# Antibody substitutions against a Chloroflexota monooxygenase

How can an antibody cover a surface where nonpolar and charged side chains lie side by side? This site on an antibiotic biosynthesis monooxygenase from Chloroflexota mixes leucine, valine, proline and aromatic rings with glutamate, lysine and arginine. Burying nonpolar surface is generally favorable, while taking water away from a charge has a cost.

All structures and outcomes here are computed, so the rankings reflect predicted interface quality rather than measured affinity.

Target: MYIVVVHSHIQPEHVERFREVTVENAEASRREAGCVRFDVIQQADDPTRFTFIEMFKSKEDGARHLETSHFTKWLEEAVPLMTEPRTRVIYQDVSLT

Starting antibody Fv: VH: EVQLVESGAEVKKPGSSVKVSCKASGGTSKYLDASWVRQAPGQGLEWMGRIYTVFGTIRYAQKFQGRVTITADESTSTAYMELSSLRSEDTAVYYCARDNVQLGDGALAYWGQGTTVTVSS VL: QSALTQPASVSGSLGQSVTISCTGTSSNIGGGNSVSWYQQHPGKAPNLMIYDGLTLPGVSNRFSGSKSGNTASLTISGLQAEDEADYYCSSYTNDDTLVFGGGTKLTVL

Predicted complex (target, then binder):
Amino acid sequence: MYIVVVHSHIQPEHVERFREVTVENAEASRREAGCVRFDVIQQADDPTRFTFIEMFKSKEDGARHLETSHFTKWLEEAVPLMTEPRTRVIYQDVSLT
Amino acid sequence: EVQLVESGAEVKKPGSSVKVSCKASGGTSKYLDASWVRQAPGQGLEWMGRIYTVFGTIRYAQKFQGRVTITADESTSTAYMELSSLRSEDTAVYYCARDNVQLGDGALAYWGQGTTVTVSS
Amino acid sequence: QSALTQPASVSGSLGQSVTISCTGTSSNIGGGNSVSWYQQHPGKAPNLMIYDGLTLPGVSNRFSGSKSGNTASLTISGLQAEDEADYYCSSYTNDDTLVFGGGTKLTVL
Repeated sequence: MYIVVVHSHIQPEHVERFREVTVENAEASRREAGCVRFDVIQQADDPTRFTFIEMFKSKEDGARHLETSHFTKWLEEAVPLMTEPRTRVIYQDVSLT
Repeated sequence: EVQLVESGAEVKKPGSSVKVSCKASGGTSKYLDASWVRQAPGQGLEWMGRIYTVFGTIRYAQKFQGRVTITADESTSTAYMELSSLRSEDTAVYYCARDNVQLGDGALAYWGQGTTVTVSS
Repeated sequence: QSALTQPASVSGSLGQSVTISCTGTSSNIGGGNSVSWYQQHPGKAPNLMIYDGLTLPGVSNRFSGSKSGNTASLTISGLQAEDEADYYCSSYTNDDTLVFGGGTKLTVL
């Protein structure tokens, strides 16, 4: 299991647009054969902060995701809406449902 | 494929300035970021600073604050690093480098060929 | 003084494994910071090998990265002659700057 947790901070005036483009990418990502989970959550008390929980069957499937047209489109549309580069941290599972 | 081509080698006198250019081509991103990294003969890598045009931010390493100026021209896909008040210790190879935006910050995936700057009298 | 500490040199025999350490602080490694590893052959630009535990496309899976606390590690298994090079770690700090380790010269015996 290859688990990536992504954090993004979004310009306040662009939060709704970021939601729209990110939902589109998440839906397409879940259709990838190697994708087990692709969750998008927003911080409850700060709408400018988003977290993605991405799970792939393997590192290779995670790398394949980065090459997809839907991810490339997301980068082009979402990055200008951010205040800073997103962060990506690799996790190991301890207990998953 | 992203390619970075730097300007040619330079010989400078102490007290002068040098400006190195870095032209990017072949990428899919319309935004220009550039880090500058130098390496003195026989020494390690030293990060000098970075510009992110998409965020409108520039950062300099504390060691170079006040002597380095990093700029970019998106219309020509060219970044610049200017180092002033040159000393013999500034003799080095100066690299430009870019993040792989797919990976996130700090992943310098693309490197120029390096520009040799020699400071001598 | 480098903000990230690497051994000046390591050596290993053909076919063996070596590990190169990179030690920092909670503000540049231990806080979940992204750590990268670069290989540099003489006269060449550095080449990004590892980003935050991910081995990049075109890089042999003999190269792997790990991180625990304030220390990141590069492990090279099945040493080959072409692995003889300088290796640098780097991190993106909490102060929004990039720092490099001092570099490690790998000698393949």

H: and L: mark the antibody's heavy and light chains, and target residues have no prefix. Numbering is sequential along each chain. Each candidate is made from, and compared with, the best design so far, called the reference.

## H:Y31E

In CDR-H1, H:Y31 rests against P80. What happens with glutamate in its place?

Result: The candidate ranks worse, so tyrosine stays. No reliable pose emerges, but a charged carboxylate is probably a poor substitute for a ring lying against proline.

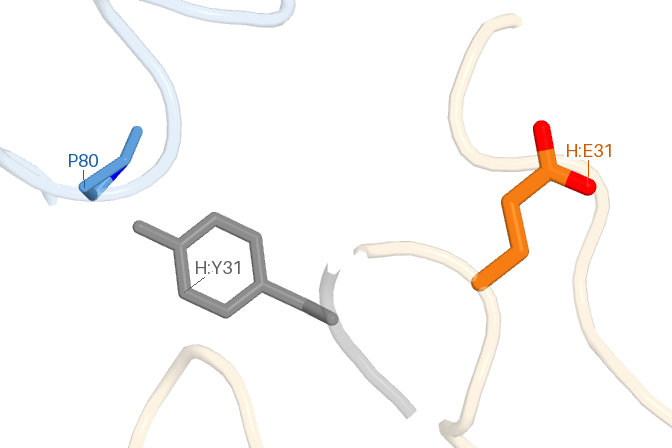
H:Y31E is laid onto the reference pose near P80, with the old side chain gray, the new one orange and the target residue blue. These views use one predicted model apiece and draw its polar contacts as dashes; a bond that most other predictions lack is treated as absent in the text.

## L:G53D

L:G53 in CDR-L2 makes a backbone hydrogen bond to K59. What does an aspartate side chain do here?

Result: The substitution is predicted to be beneficial and enters the reference. L:D53 keeps the backbone bond and adds packing and a hydrogen bond with Y2, which likely explains the gain. Elsewhere, H:D105 loses its packing against P85, and L:D96 comes near the like-charged E84.

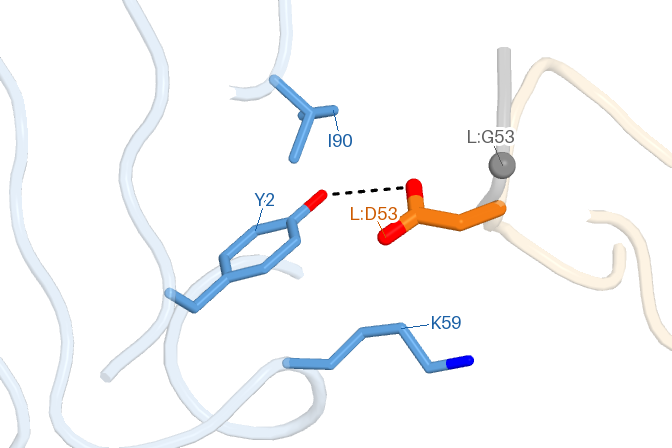
L:G53D is shown with Y2, K59 and I90.

## H:Y52D + L:G30S

H:Y52 in CDR-H2 lies against P85, while L:G30 in CDR-L1 has no consistent target contact. How do aspartate and serine compare?

Result: The pair scores far below the reference and is dropped. The complex cannot be modelled with confidence. Losing the ring against P85 is a plausible cause, although neither substitution is tested alone.

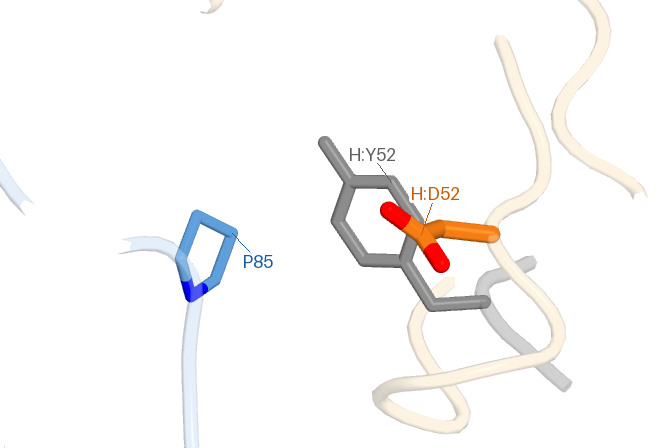
H:Y52D is shown beside P85.

## H:L103Y

H:L103 in CDR-H3 only grazes L66, R86 and R88. Does a larger, aromatic residue matter?

Result: The change is predicted to be neutral, and leucine stays. H:Y103 settles against L66, but that closer contact brings no clear advantage.

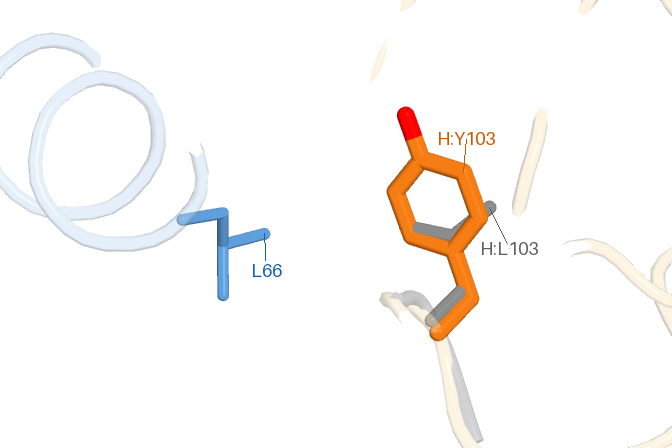
H:L103Y is shown next to L66.

## H:Q102V

In CDR-H3, H:Q102 contacts F71 and L75, hydrogen-bonds to the L66 backbone, and bonds to R86 through its own backbone. How does valine fare?

Result: It ranks about level with the reference, which is retained. H:V102 touches L66 and L75 and keeps the R86 bond, while H:D105 returns to P85. The new packing may offset the lost hydrogen bond and F71 contact.

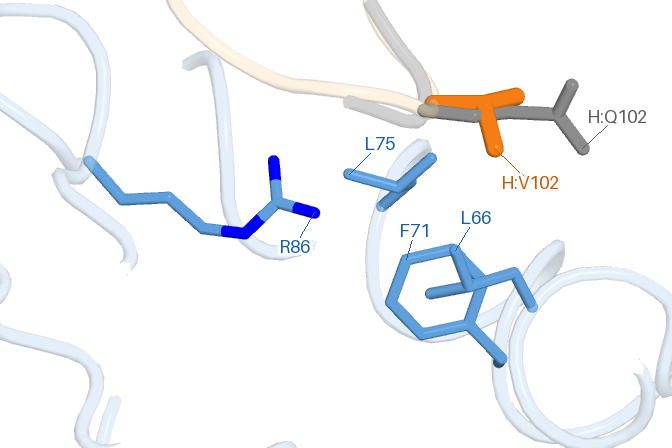
H:Q102V is shown among L66, F71, L75 and R86.

## H:F55I

H:F55 in CDR-H2 covers V79 and the loop from M82 to P85. What follows if it becomes isoleucine?

Result: The candidate ranks far worse and is set aside. There is no dependable pose to inspect, but a smaller, branched side chain probably cannot cover this loop as a flat ring does.

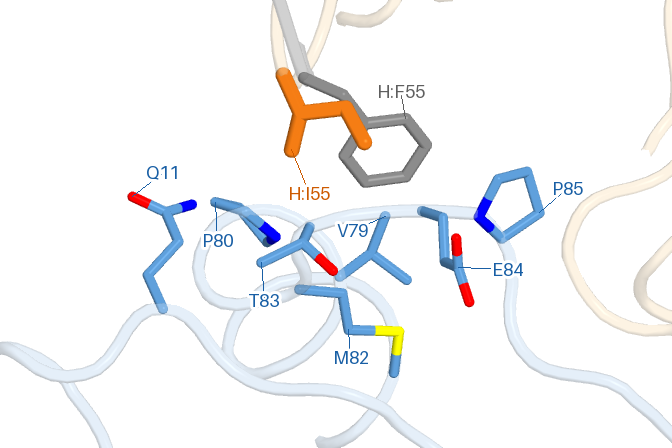
H:F55I is shown with V79, P80 and the M82–P85 loop.

## H:F55H

How does histidine compare with H:F55 against the same V79 and M82–P85 surface?

Result: Histidine is predicted to be strongly deleterious, so phenylalanine remains. The antibody's placement is again uncertain. Aromaticity alone appears insufficient, perhaps because imidazole is smaller and more polar than a phenyl ring.

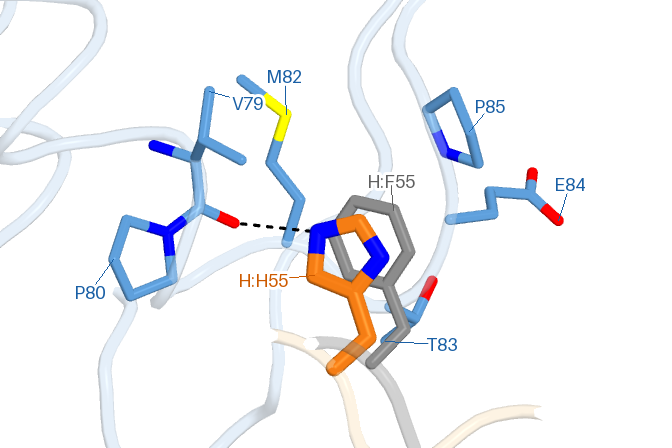
H:F55H is shown beside V79, P80 and residues M82 to P85.

## H:V54E

The neighboring H:V54 sits against V79 and P80. What is the effect of glutamate here?

Result: This candidate scores far below the reference, and valine is kept. No trustworthy pose is obtained. The likely penalty comes from pressing a charge against nonpolar side chains that cannot replace its surrounding water.

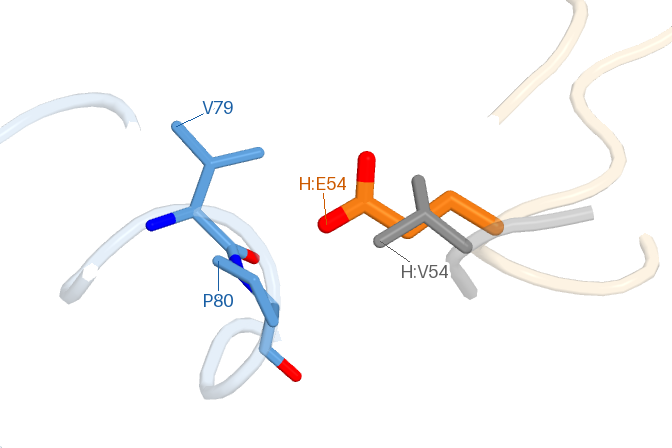
H:V54E is shown with V79 and P80.

## H:Q102L + L:D53N

H:Q102 engages L66, F71, L75 and R86, while L:D53 engages Y2 and K59. How do leucine and asparagine perform together?

Result: They rank worse and are not carried forward. One removes a polar amide and the other a charge, but with both changed and the pose uncertain, the cause is unresolved.

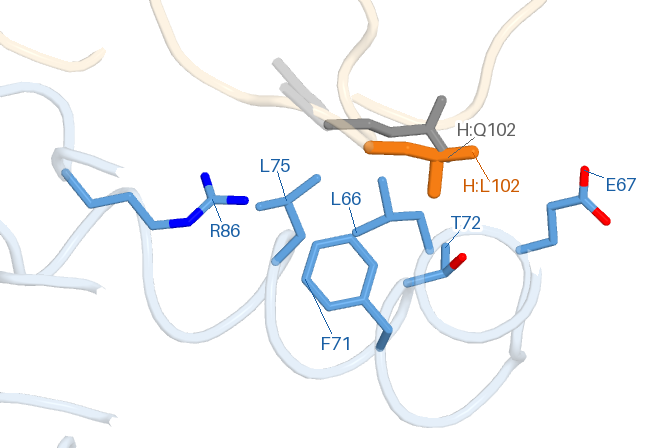
H:Q102L is shown with nearby residues including L66, F71, L75 and R86.

## H:F55Y + L:D53V

H:F55 spans V79 and M82–P85, and L:D53 hydrogen-bonds to Y2 and, through its backbone, K59. What happens with tyrosine and valine, respectively?

Result: The pair scores above the reference and replaces it. H:Y55 preserves the ring's contacts, while L:V53 gives up the hydrogen bonds and nestles against Y2, K59 and I90. L:Y51 gains packing and a hydrogen bond with R88, L:L54 meets Y2, and H:Q102 loses its bond to L66. Broader light-chain packing may explain the gain, though neither substitution can be credited separately.

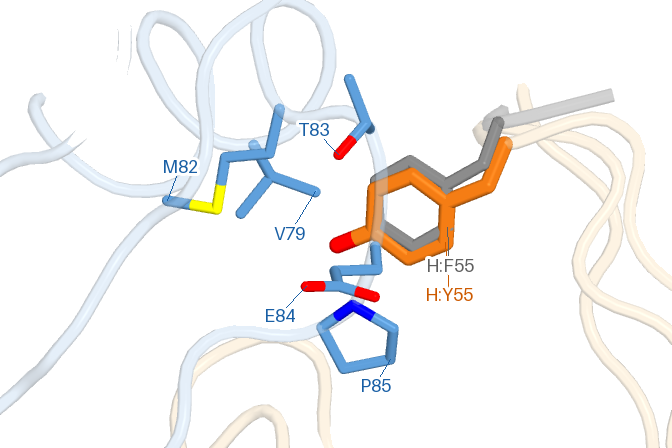
H:F55Y is shown against V79 and the M82–P85 loop.

## H:Y55F + H:D105A

H:Y55 covers V79 and M82–P85, while H:D105 in CDR-H3 only brushes R86 and R88. What comes of restoring phenylalanine and trimming aspartate to alanine?

Result: The combination is predicted to be beneficial and becomes the reference. H:F55 covers the same residues and H:A105 contacts P85, although L:Y51 loses its R88 interactions and L:P57 eases away from E67. A methyl group may suit the proline surface better than a carboxylate, but its effect is not isolated.

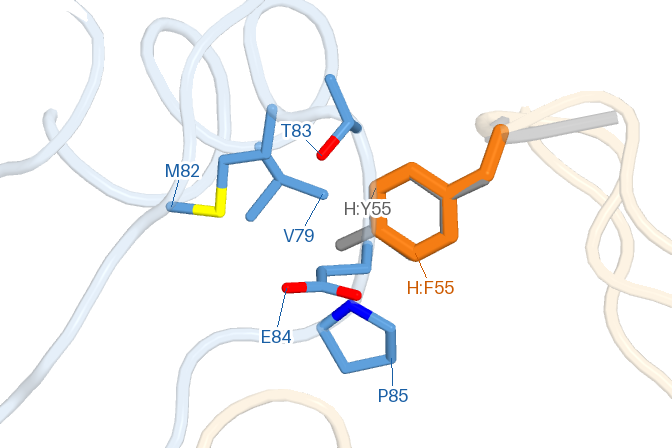
H:Y55F is shown with V79 and residues M82 to P85.

## H:Y31Q

H:Y31 still lies against P80. How does uncharged glutamine compare?

Result: Glutamine ranks worse and is not kept. H:Q31 makes no persistent target contact. Since glutamate also ranks worse, loss of the ring is a likelier shared cause than charge alone.

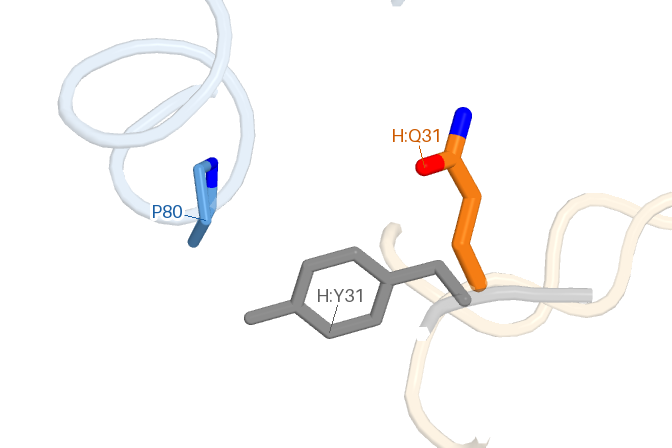
H:Y31Q is shown near P80.

## H:Q102L

In the current reference, H:Q102 touches F71 and L75 and has hydrogen bonds with the L66 backbone and R86. What does leucine do on its own?

Result: It is predicted to be deleterious, so glutamine stays. H:L102 keeps the packing and the backbone bond to R86 but loses the L66 bond, while L:D52 moves against I90. Valine also lacks that bond yet is neutral in an earlier reference, so side-chain shape or the surrounding design may matter.

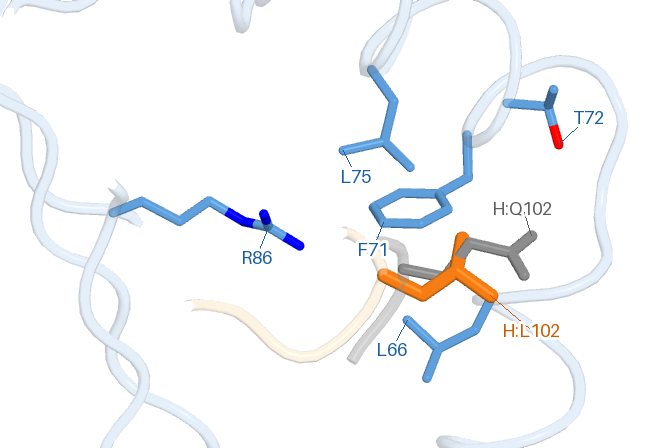
H:Q102L is shown among L66, F71, T72, L75 and R86.

## L:P57K

L:P57 in CDR-L2 makes only glancing contact with E67. How does lysine fare here?

Result: The candidate ranks better and is the new reference. L:K57 lies against E67, while L:S64 and the L:G65 backbone gain hydrogen bonds to K59. L:D96 is no longer close to E84. Opposite charges and a freer backbone may both help, although no salt bridge is identified.

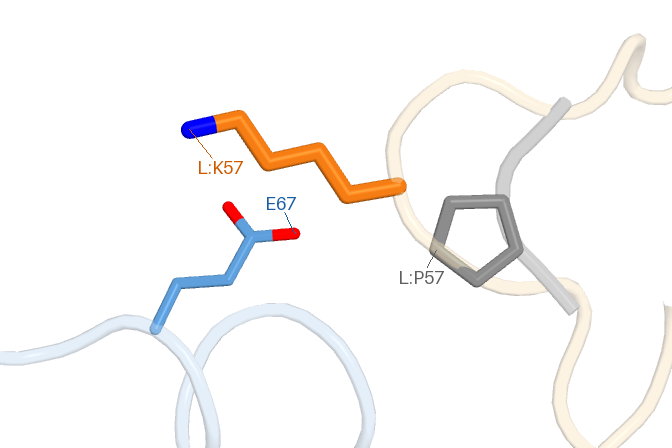
L:P57K is shown beside E67.

## L:D52T

L:D52 in CDR-L2 lightly touches I90. What changes with threonine?

Result: It scores below the reference, and aspartate is retained. L:T52 touches I90 just as lightly, so the local contacts do not explain the drop. Elsewhere, L:K57 leaves E67, L:S64 and L:G65 lose their K59 bonds, and L:D96 approaches E84, though H:Q102 gains contact with F71. Aspartate may help position the light chain indirectly.

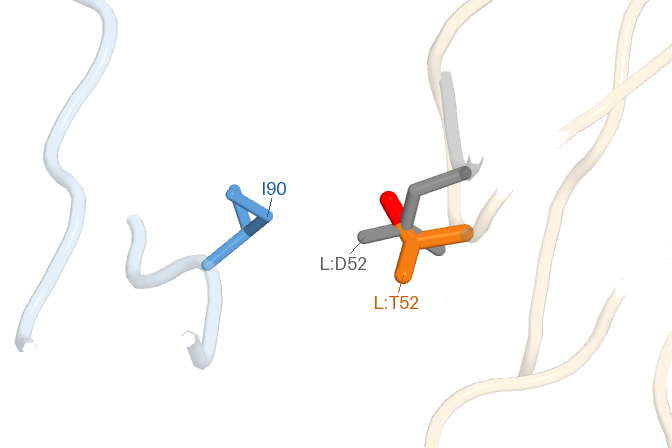
L:D52T is shown next to I90.

## The final design: H:D105A + L:G53V + L:P57K

The best design overall is the candidate that adds L:P57K. It ranks far better than the start, and its predicted interface is moderately confident.

Final Fv: VH: EVQLVESGAEVKKPGSSVKVSCKASGGTSKYLDASWVRQAPGQGLEWMGRIYTVFGTIRYAQKFQGRVTITADESTSTAYMELSSLRSEDTAVYYCARDNVQLGAGALAYWGQGTTVTVSS VL: QSALTQPASVSGSLGQSVTISCTGTSSNIGGGNSVSWYQQHPGKAPNLMIYDVLTLKGVSNRFSGSKSGNTASLTISGLQAEDEADYYCSSYTNDDTLVFGGGTKLTVL

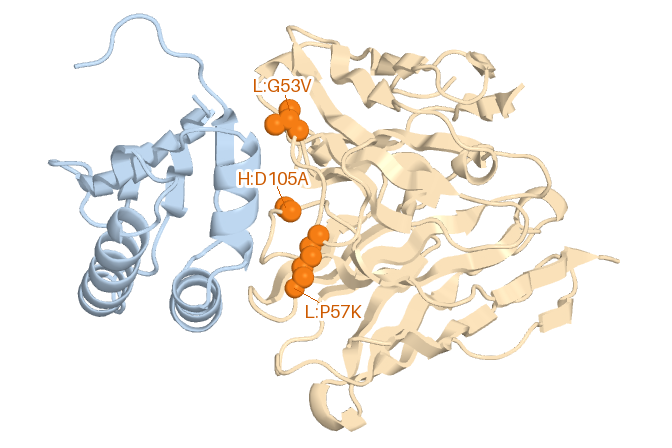
The whole complex is shown with the target pale blue, the antibody pale orange and side chains that differ from the start as orange spheres.

## What this target wants

The predictions favor aromatic and nonpolar cover for the stretch from V79 to P85: H:Y31 against P80, H:Y52 against P85, and H:V54 against V79 and P80. H:55 suits phenylalanine or tyrosine, and the top designs place a small alanine at H:105. H:Q102 contacts L75, with valine tolerated in an earlier reference.

On the light chain, the favored arrangement has nonpolar L:V53 against I90, L:L54 against Y2, K59 and A63, and positively charged L:K57 beside E67. Framework residues supply hydrogen bonds, from L:Y51 to R88 and from L:S64 and L:G65 to K59. The evidence for H:Y52, H:Y55, H:A105 and L:V53 comes from paired substitutions and is less direct.

The predictions disfavor acidic side chains facing V79, P80 or P85, glutamine at H:31, isoleucine or histidine at H:55, leucine at H:102 and threonine at L:52.